Target, a bacterial ATP-binding protein or possibly one domain of it: MHPGGWASGGLSGSPAPERPEVPRAAFAGGRGGMEAVIFTGIQGAGKSSFYRERFFTTHVRLSLDMLKTRHREKVLLRACLEAKQPFVVDNTNPTVAERSRYISAAKQFGFRVVGLYFQSKVADALLRNDQRPAEQRVPLVGVLGTYKRLQVPHPEEGFDALFFVRLGPDGFTAEEWRREVR

Starting design, a 94-residue minibinder: MKKKRIVVVTVFKILNDDPNDDDDPSMLFEYKNGDYSIQIARLGDLFVGQLRIAPDAKESPEDIKKKYREALEEQIKKYGLEVELEKEYEGERN

Folding the sequences together gives this model.
Amino acid sequence: MHPGGWASGGLSGSPAPERPEVPRAAFAGGRGGMEAVIFTGIQGAGKSSFYRERFFTTHVRLSLDMLKTRHREKVLLRACLEAKQPFVVDNTNPTVAERSRYISAAKQFGFRVVGLYFQSKVADALLRNDQRPAEQRVPLVGVLGTYKRLQVPHPEEGFDALFFVRLGPDGFTAEEWRREVR
Amino acid sequence: MKKKRIVVVTVFKILNDDPNDDDDPSMLFEYKNGDYSIQIARLGDLFVGQLRIAPDAKESPEDIKKKYREALEEQIKKYGLEVELEKEYEGERN
């Protein structure tokens, strides 16, 4: 997993090297503060908690769990893009196709595009998914279905920066995707 | 102080999995009553159980966990699975 970047081909390997907390400033800025952050990870991987910890005061949150409909998401996404408002897409976004929609739109408006891939361990995710409010809790087969569909993000999708995020006993850590030197 | 919900997640690796390309998870067993719920599902070589015990369950958690273990064993036998326990976690939730 980690040689050639943290996400090279889905092969399991050693945990990512320990890194300091990603500073809040590393996600702010871009062309006049135009930043689009795209989360990827199964339900319960820690996405919304990470949003609250690092983006709450700087980025609008676009989350289908909260918005309920794709129509509302589309309207709010367009508003953020038109207003040059930094935002986070806090959805599972497991596939290249699903992420491409946000990446393409953000690029069209000149946004800097940052990807955060949340470590998706099934057992840990199921426990945290169970802590969600009942209307947001996903059945076991839904979590597994998202896990099956998961296509690990890669910079060639159009990310200007890409991070691997883990939730450990001491909180979140993030490791920036590293280009392999050959 | 209010009692908390108990959640158990059990993950097995299926050792005799046919690497058939099945894209969807399969729900193998589901049971729910006022005291607890059990879900058992399969995705490829993953065999996963989840038990939830209500905080006000009338049946004891130990008796419920025994039923959960029996349900897991029943599904393993029913589908002819050879499994290896990879991880089991139990936690209390609000």

The site is mostly helical. One stretch of the target presents Ala123, Leu126 and Leu127, bordered by the polar Asp124, Asp130 and Gln131. A second presents Leu140, Val141, Leu144 and Gly145, followed by Tyr147 and Lys148. Every structure and every effect on binding described here is computed, and none is measured.

The binder meets this surface with strands and a loop. Val7, Val9 and Val11 on its first strand cover the first stretch, while its Arg5 and Arg52 form salt bridges with target Asp130. Its loop residue Pro25 lies against the second stretch, along with strand residues including Ala41, Leu43 and Val48. Each candidate makes one mutation in the running best, which at first is the starting design.

The first candidate carries p.Asp22Tyr and is expected to bind about as well as the start. Asp22, in a binder loop, accepts a hydrogen bond from target Lys148 through its backbone, whereas the tyrosine finds no lasting contact. That bond appears dispensable here, and the starting design stays in place.

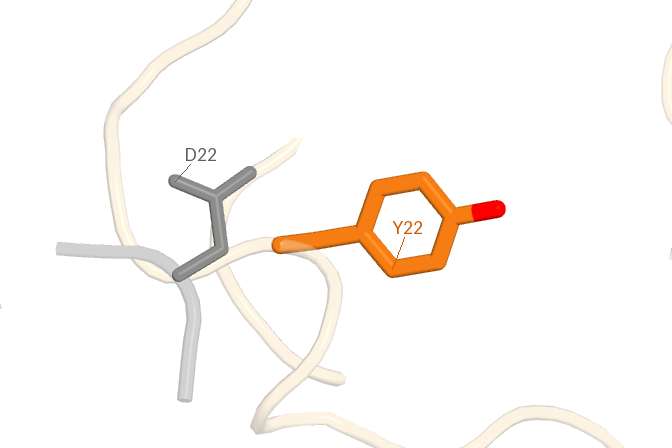
The binder's p.Asp22Tyr mutation, with the old side chain in gray and the new in orange; target residues, blue in close-ups, are too distant to appear here. The close-ups each come from a single predicted structure, whose polar contacts are dashed; a bond that most other predictions lack is treated as absent in the text.

With p.Pro25Asn, the expectation is a weaker binder. The binder's proline rests against target Val141, Leu144 and Gly145, and with asparagine the complex cannot be placed reliably. There are no new contacts to interpret, but trading a rigid, nonpolar ring for a flexible amide plausibly costs both loop shape and fit.

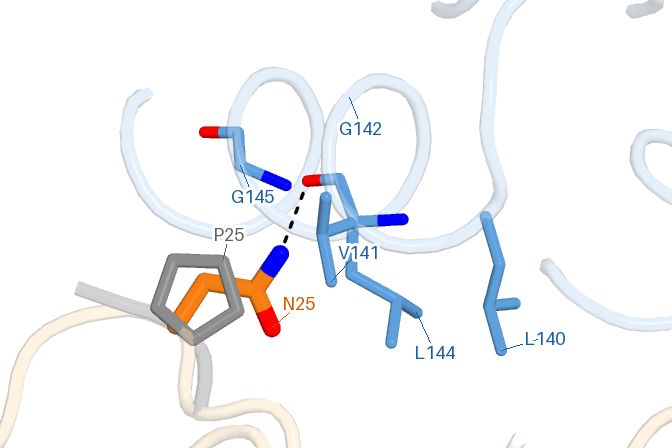
Binder mutation p.Pro25Asn beside target Leu140, Val141, Gly142, Leu144 and Gly145.

At the same position, p.Pro25Met is also expected to give a weaker binder, again without a trustworthy pose. Methionine is hydrophobic, which should suit target Val141 and Leu144, so greasiness alone seems insufficient. Proline's compact shape or its restraint on the backbone probably matters, and the proline stays.

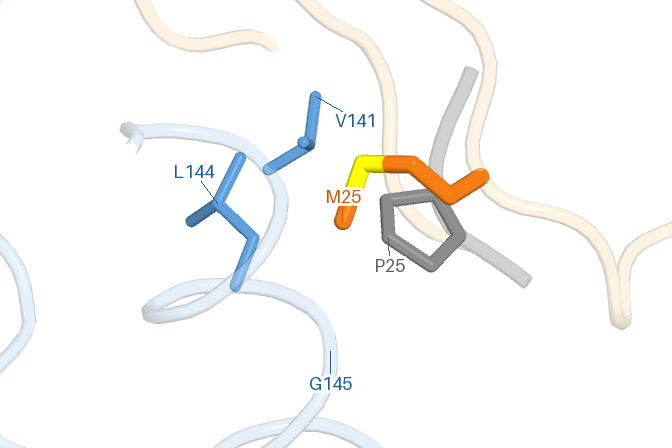
Binder mutation p.Pro25Met facing target Val141, Leu144 and Gly145.

On the binder's fifth strand, p.Arg93Tyr leaves predicted binding essentially unchanged. The arginine leans on target Gln131, and the tyrosine leans on target Asp130 instead. Binder Gln50 and the backbone of binder Asn94 gain hydrogen bonds to that aspartate, while binder Arg5 loses its hydrogen bond and salt bridge to it. These shifts may cancel, and the mutation is not kept.

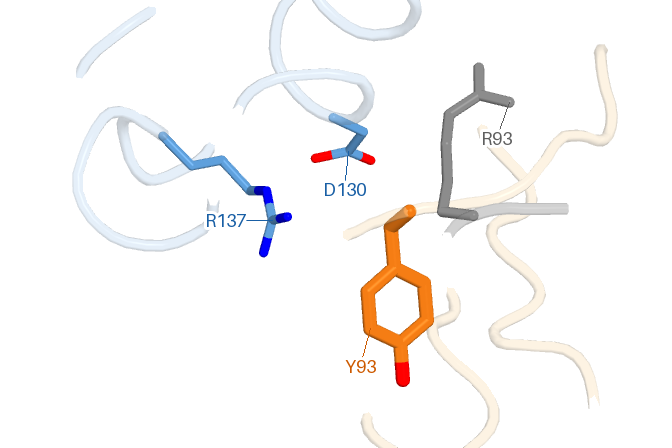
Binder mutation p.Arg93Tyr near target Asp130 and Arg137, with the old binder overlaid on the new pose.

Back in the loop, the p.Asp23Ser candidate is expected to be a much stronger binder and becomes the running best. Aspartate and serine both only graze target Lys148, and the contact gained is elsewhere, between binder Lys87 and target Ala123. The contacts do not explain so large a change. One possibility is that removing a charge from a run of aspartates eases repulsion within the binder's loop.

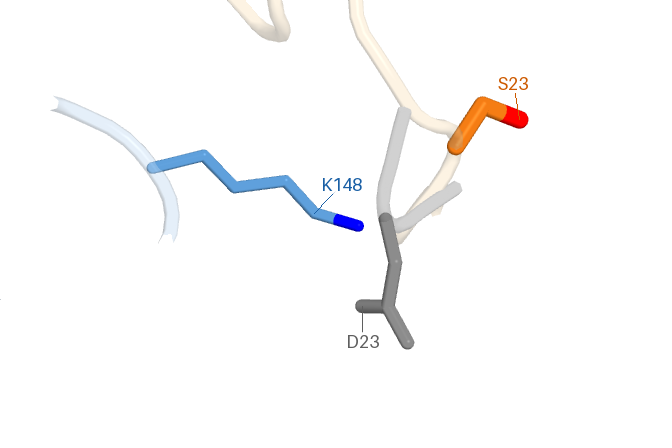
Binder mutation p.Asp23Ser next to target Lys148.

Built on that design, p.Pro25Asp is expected to make a much weaker binder and is dropped. Proline's seat on target Val141, Leu144 and Gly145 gives way to an uncertain pose. Besides freeing the backbone, aspartate would bring a charge to a nonpolar patch, where shedding its water is likely to be costly.

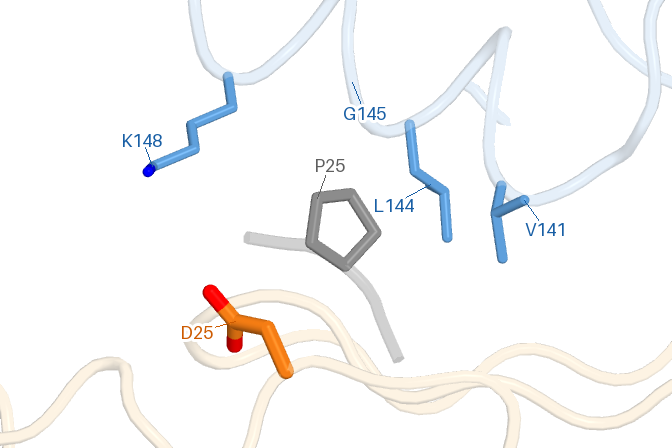
Binder mutation p.Pro25Asp, overlaid on the earlier pose, with target Val141, Leu144, Gly145 and Lys148.

Next comes p.Arg93Phe, which is expected to yield a stronger binder and is carried forward. In the running best, the arginine touches target Leu127 and Gln131; phenylalanine keeps both and adds target Asp130. Elsewhere, binder Val9 gains contact with target Leu127, binder Gln50 hydrogen-bonds to target Asp130, and the backbone of binder Ser23 bonds to target Lys148. A wholly nonpolar side chain may suit this spot beside a leucine. Tyrosine's earlier lack of effect could reflect its hydroxyl or the different design it was placed in.

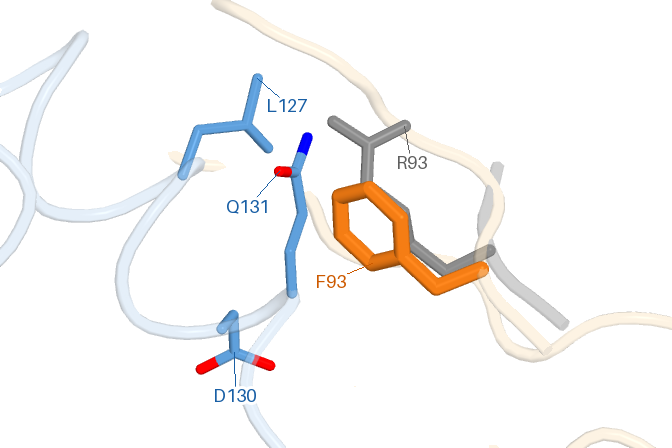
Binder mutation p.Arg93Phe against target Leu127, Asp130 and Gln131.

The loop mutation p.Asn16Asp is expected to weaken the binder, so it is set aside. Neither side chain holds a steady contact with the target, leaving no direct explanation. Extra negative charge in an already acidic binder loop might disturb its shape.

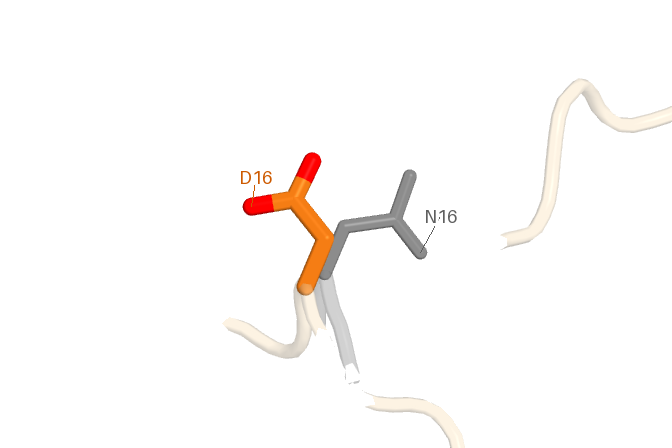
Binder mutation p.Asn16Asp, with the old binder overlaid on the new pose and no target residue near enough to draw.

A candidate with p.Phe93Leu is expected to bind much like the running best. Leucine still meets target Asp130 and Gln131, though it no longer reaches target Leu127. This suggests that a sizeable nonpolar group is enough and need not be aromatic. With no clear gain, the binder keeps Phe93.

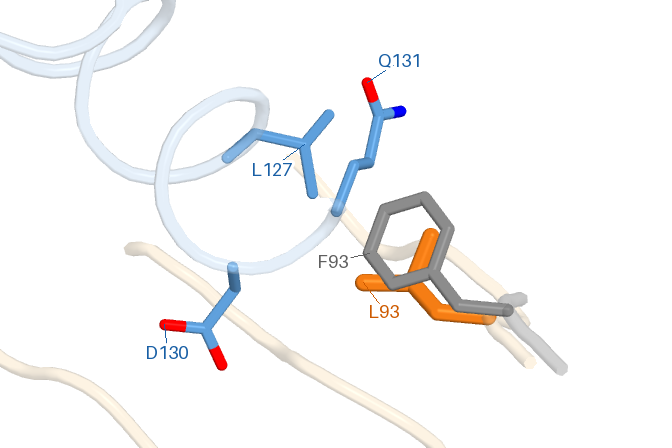
Binder mutation p.Phe93Leu alongside target Leu127, Asp130 and Gln131.

For p.Pro25Tyr, a much weaker binder is expected. Tyrosine still touches target Val141 and Leu144 but loses Gly145. Binder Ala41 also parts from target Leu140, and binder Arg52 no longer presses against target Asp130. A glycine lets a partner come very close to a helix, and the bulky ring may prevent that approach and shift the wider interface. Proline remains.

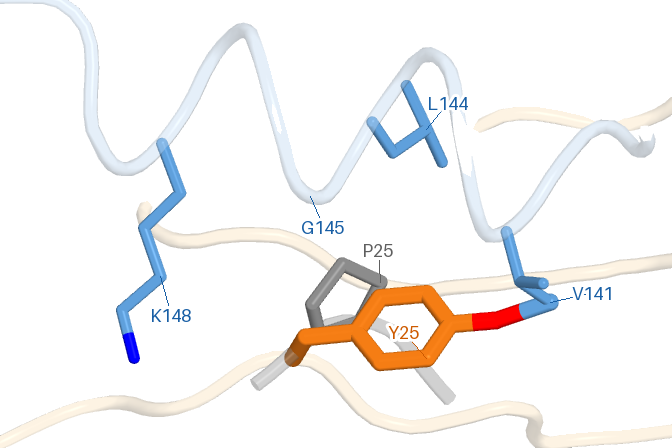
Binder mutation p.Pro25Tyr with target Val141, Leu144, Gly145 and Lys148.

Making p.Gly91Phe on the fifth strand has little effect on expected binding. The binder's glycine hardly reaches target Leu127, while phenylalanine settles against it. That leucine already has several binder side chains around it, so further cover may add little. The running best keeps its glycine.

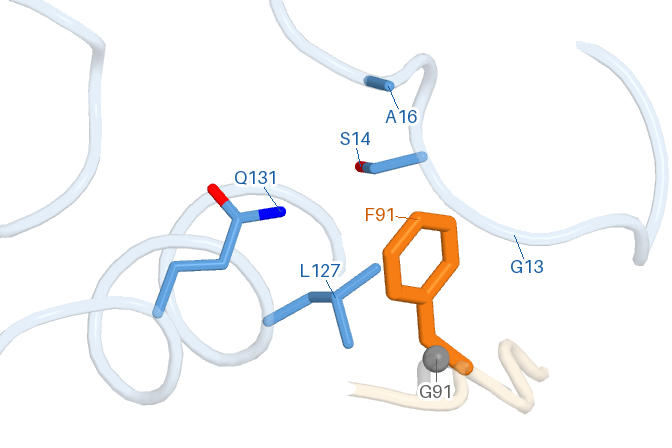
Binder mutation p.Gly91Phe with target Gly13, Ser14, Ala16, Leu127 and Gln131, the old binder overlaid on the new pose.

On the first strand, p.Val9Ser is expected to produce a much weaker binder and is not kept. Valine nestles among target Ala123, Leu126 and Leu127, whereas serine merely brushes target Leu126 and Asp130. Binder Val7 loses target Leu127 as well, and binder Arg52 loses its close fit against target Asp130. A small polar group probably leaves the hydrophobic patch poorly covered, and a new hydrogen bond from the backbone of binder Asn94 to target Arg137 does not make up for it.

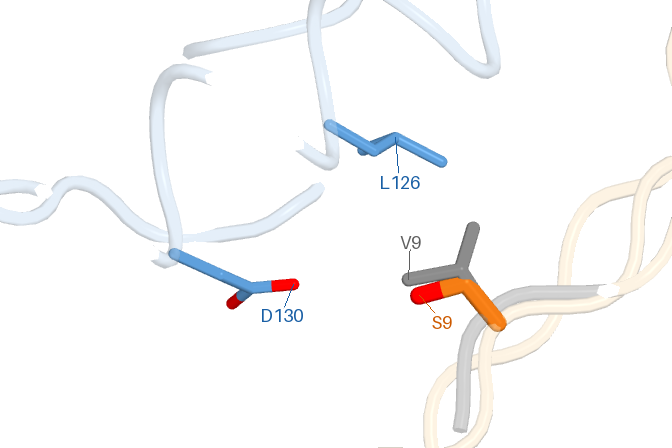
Binder mutation p.Val9Ser near target Leu126 and Asp130, with the old binder overlaid on the new pose.

The p.Val9Met candidate is expected to be a weaker binder too. Methionine keeps target Leu126 and Leu127 but misses Ala123. Around it, binder Val7 separates from target Leu127, and binder Tyr89 no longer lies snugly on target Ala123 and Asp124. The chemistry is suitable, so the likely problem is shape: a long, flexible chain may push apart surfaces that a short, branched one lets meet. Valine stays.

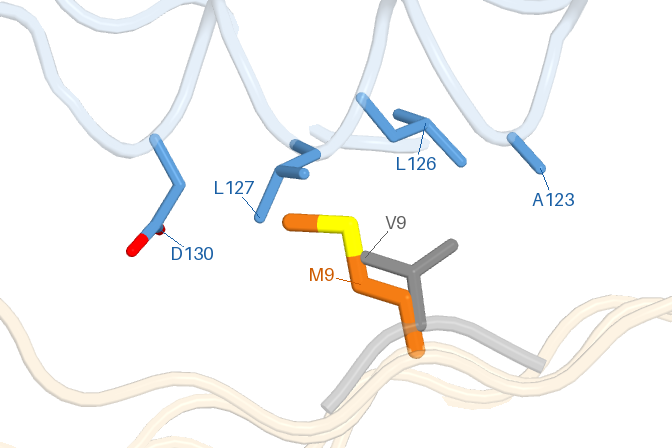
Binder mutation p.Val9Met among target Ala123, Leu126, Leu127 and Asp130.

Expected binding holds roughly level with p.Leu43Pro, on the third strand. Leucine touches target Leu144 and Lys148, and proline retains only Leu144. Binder Gln39 and Leu46 pick up target Leu140 and Val122 respectively, and binder Asp45 hydrogen-bonds to target Tyr147. Meanwhile, binder Val7 and Val9 lose contacts on the first helical stretch. The interface seems to rearrange without net benefit, and the mutation is left behind.

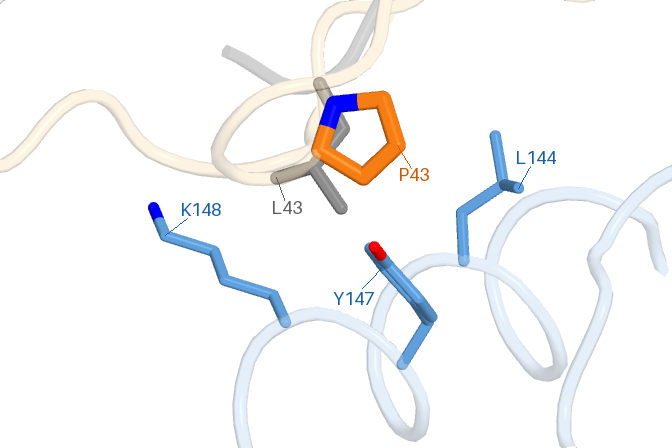
Binder mutation p.Leu43Pro beside target Leu144, Tyr147 and Lys148.

With p.Tyr89Leu on the fifth strand, the design is expected to be a stronger binder and takes over as the running best. Leucine covers the same target residues as tyrosine, Ala123, Asp124 and Leu127, but gives up the hydrogen bond to Asp124. Binder Lys87 now forms a salt bridge with that aspartate, although it also sits near the like-charged target Lys121, and the backbone bond from binder Ser23 to target Lys148 disappears. The smaller side chain may preserve the nonpolar fit while making room for the charge pair.

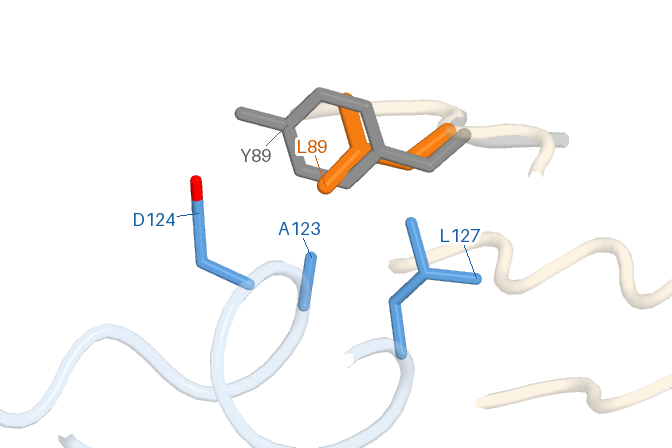
Binder mutation p.Tyr89Leu against target Ala123, Asp124 and Leu127.

No real change in binding is expected from p.Ser26Glu, on the second strand. Serine only skims target Val141, and glutamate makes no persistent contact, so the position appears peripheral. The backbone bond from binder Ser23 to target Lys148 returns without evident benefit, and the running best is unchanged.

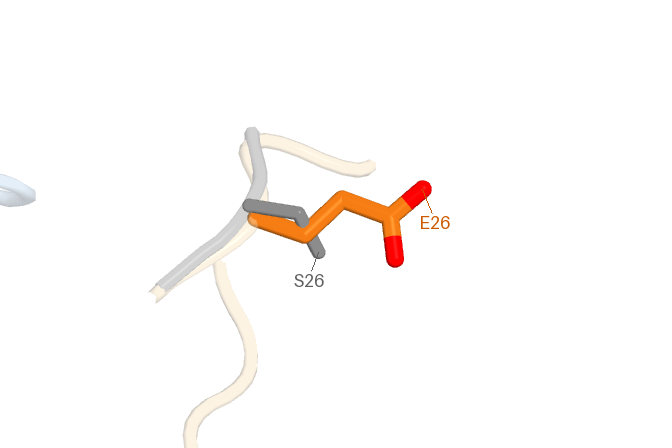
Binder mutation p.Ser26Glu, with no target residue close enough to be shown.

Introducing p.Val9Trp is expected to leave a much weaker binder. Tryptophan touches target Leu126, Leu127, Asp130 and Leu140, and hydrogen-bonds to Asp130 and the backbone of Leu126. Yet it gives up valine's contact with target Ala123, while binder Val7 loses target Leu127 and binder Arg52 no longer rests on target Asp130. The large ring probably makes its contacts at the expense of the surrounding fit, and valine is retained.

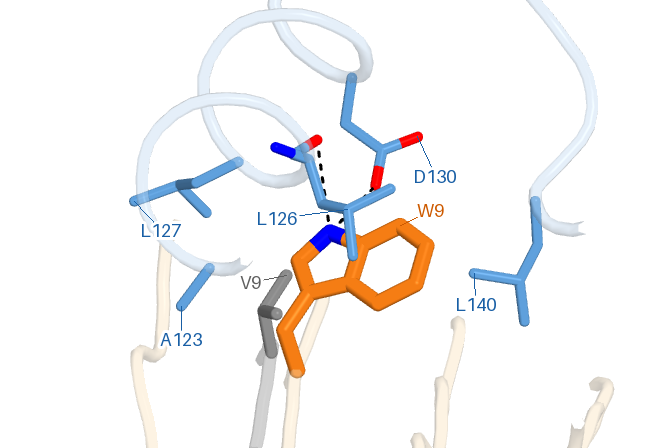
Binder mutation p.Val9Trp among target Ala123, Leu126, Leu127, Asp130 and Leu140.

On the third strand, p.Ala41Tyr gives a candidate expected to bind on a par with the running best. Alanine touches target Leu140 alone, and tyrosine extends to target Val141 and Leu144, but binder Val48 loses its own contact with Leu144. One side chain may simply be taking over another's job. The mutation is not adopted.

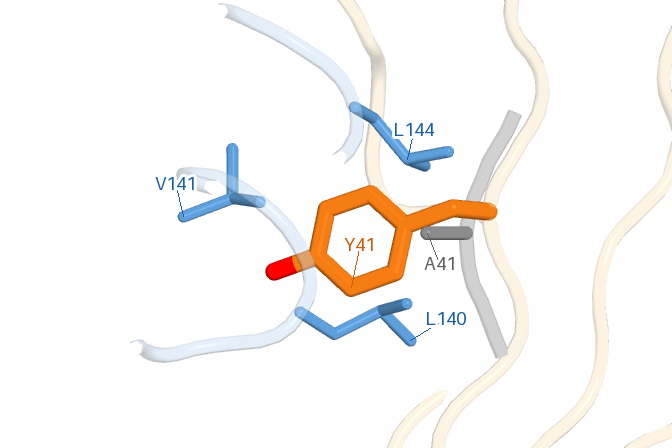
Binder mutation p.Ala41Tyr facing target Leu140, Val141 and Leu144.

The best design overall combines p.Asp23Ser, p.Arg93Phe and p.Tyr89Leu. It is expected to be a much stronger binder than the start, and its interface is predicted with confidence.

Final design: MKKKRIVVVTVFKILNDDPNDDSDPSMLFEYKNGDYSIQIARLGDLFVGQLRIAPDAKESPEDIKKKYREALEEQIKKYGLEVELEKELEGEFN

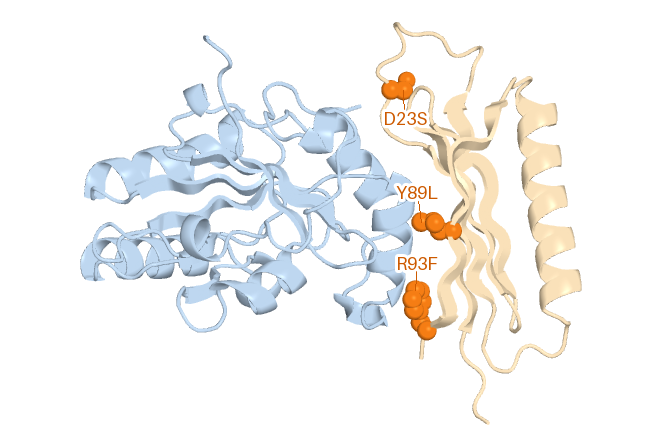
The whole final complex, with the target in pale blue, the binder in pale orange and the side chains that differ from the start as orange spheres.

Against this target, the predictions favor compact nonpolar side chains that fit closely on both helical stretches. Binder Val9 sits on target Ala123, Leu126 and Leu127, and binder Pro25 sits on target Val141, Leu144 and Gly145. Every replacement tried at either position, whether polar or larger and hydrophobic, is expected to weaken binding. Around these anchors, the binder's Val7, Val11, Ala41, Leu43, Leu46 and Val48 extend the nonpolar face, with positions 41 and 43 each tolerating the substitution tried.

On the binder's fifth strand, the predictions favor leucine over tyrosine at position 89, and phenylalanine or leucine at position 93. The best design also gives the target's bordering charges polar partners: binder Arg5, Gln50 and Arg52 for target Asp130, binder Lys87 for target Asp124, and binder Asp24 for target Lys148. In the binder's acidic loop, neutral Asn16 and Ser23 are favored over aspartate, though the contacts do not show why.

The changes to avoid, on these predictions, are polarity or extra bulk at binder positions 9 and 25, and aspartate at positions 16 and 23. Large rings at positions 41 and 91 add contacts without improving expected binding, so a new contact is best judged together with what happens to the fit around it.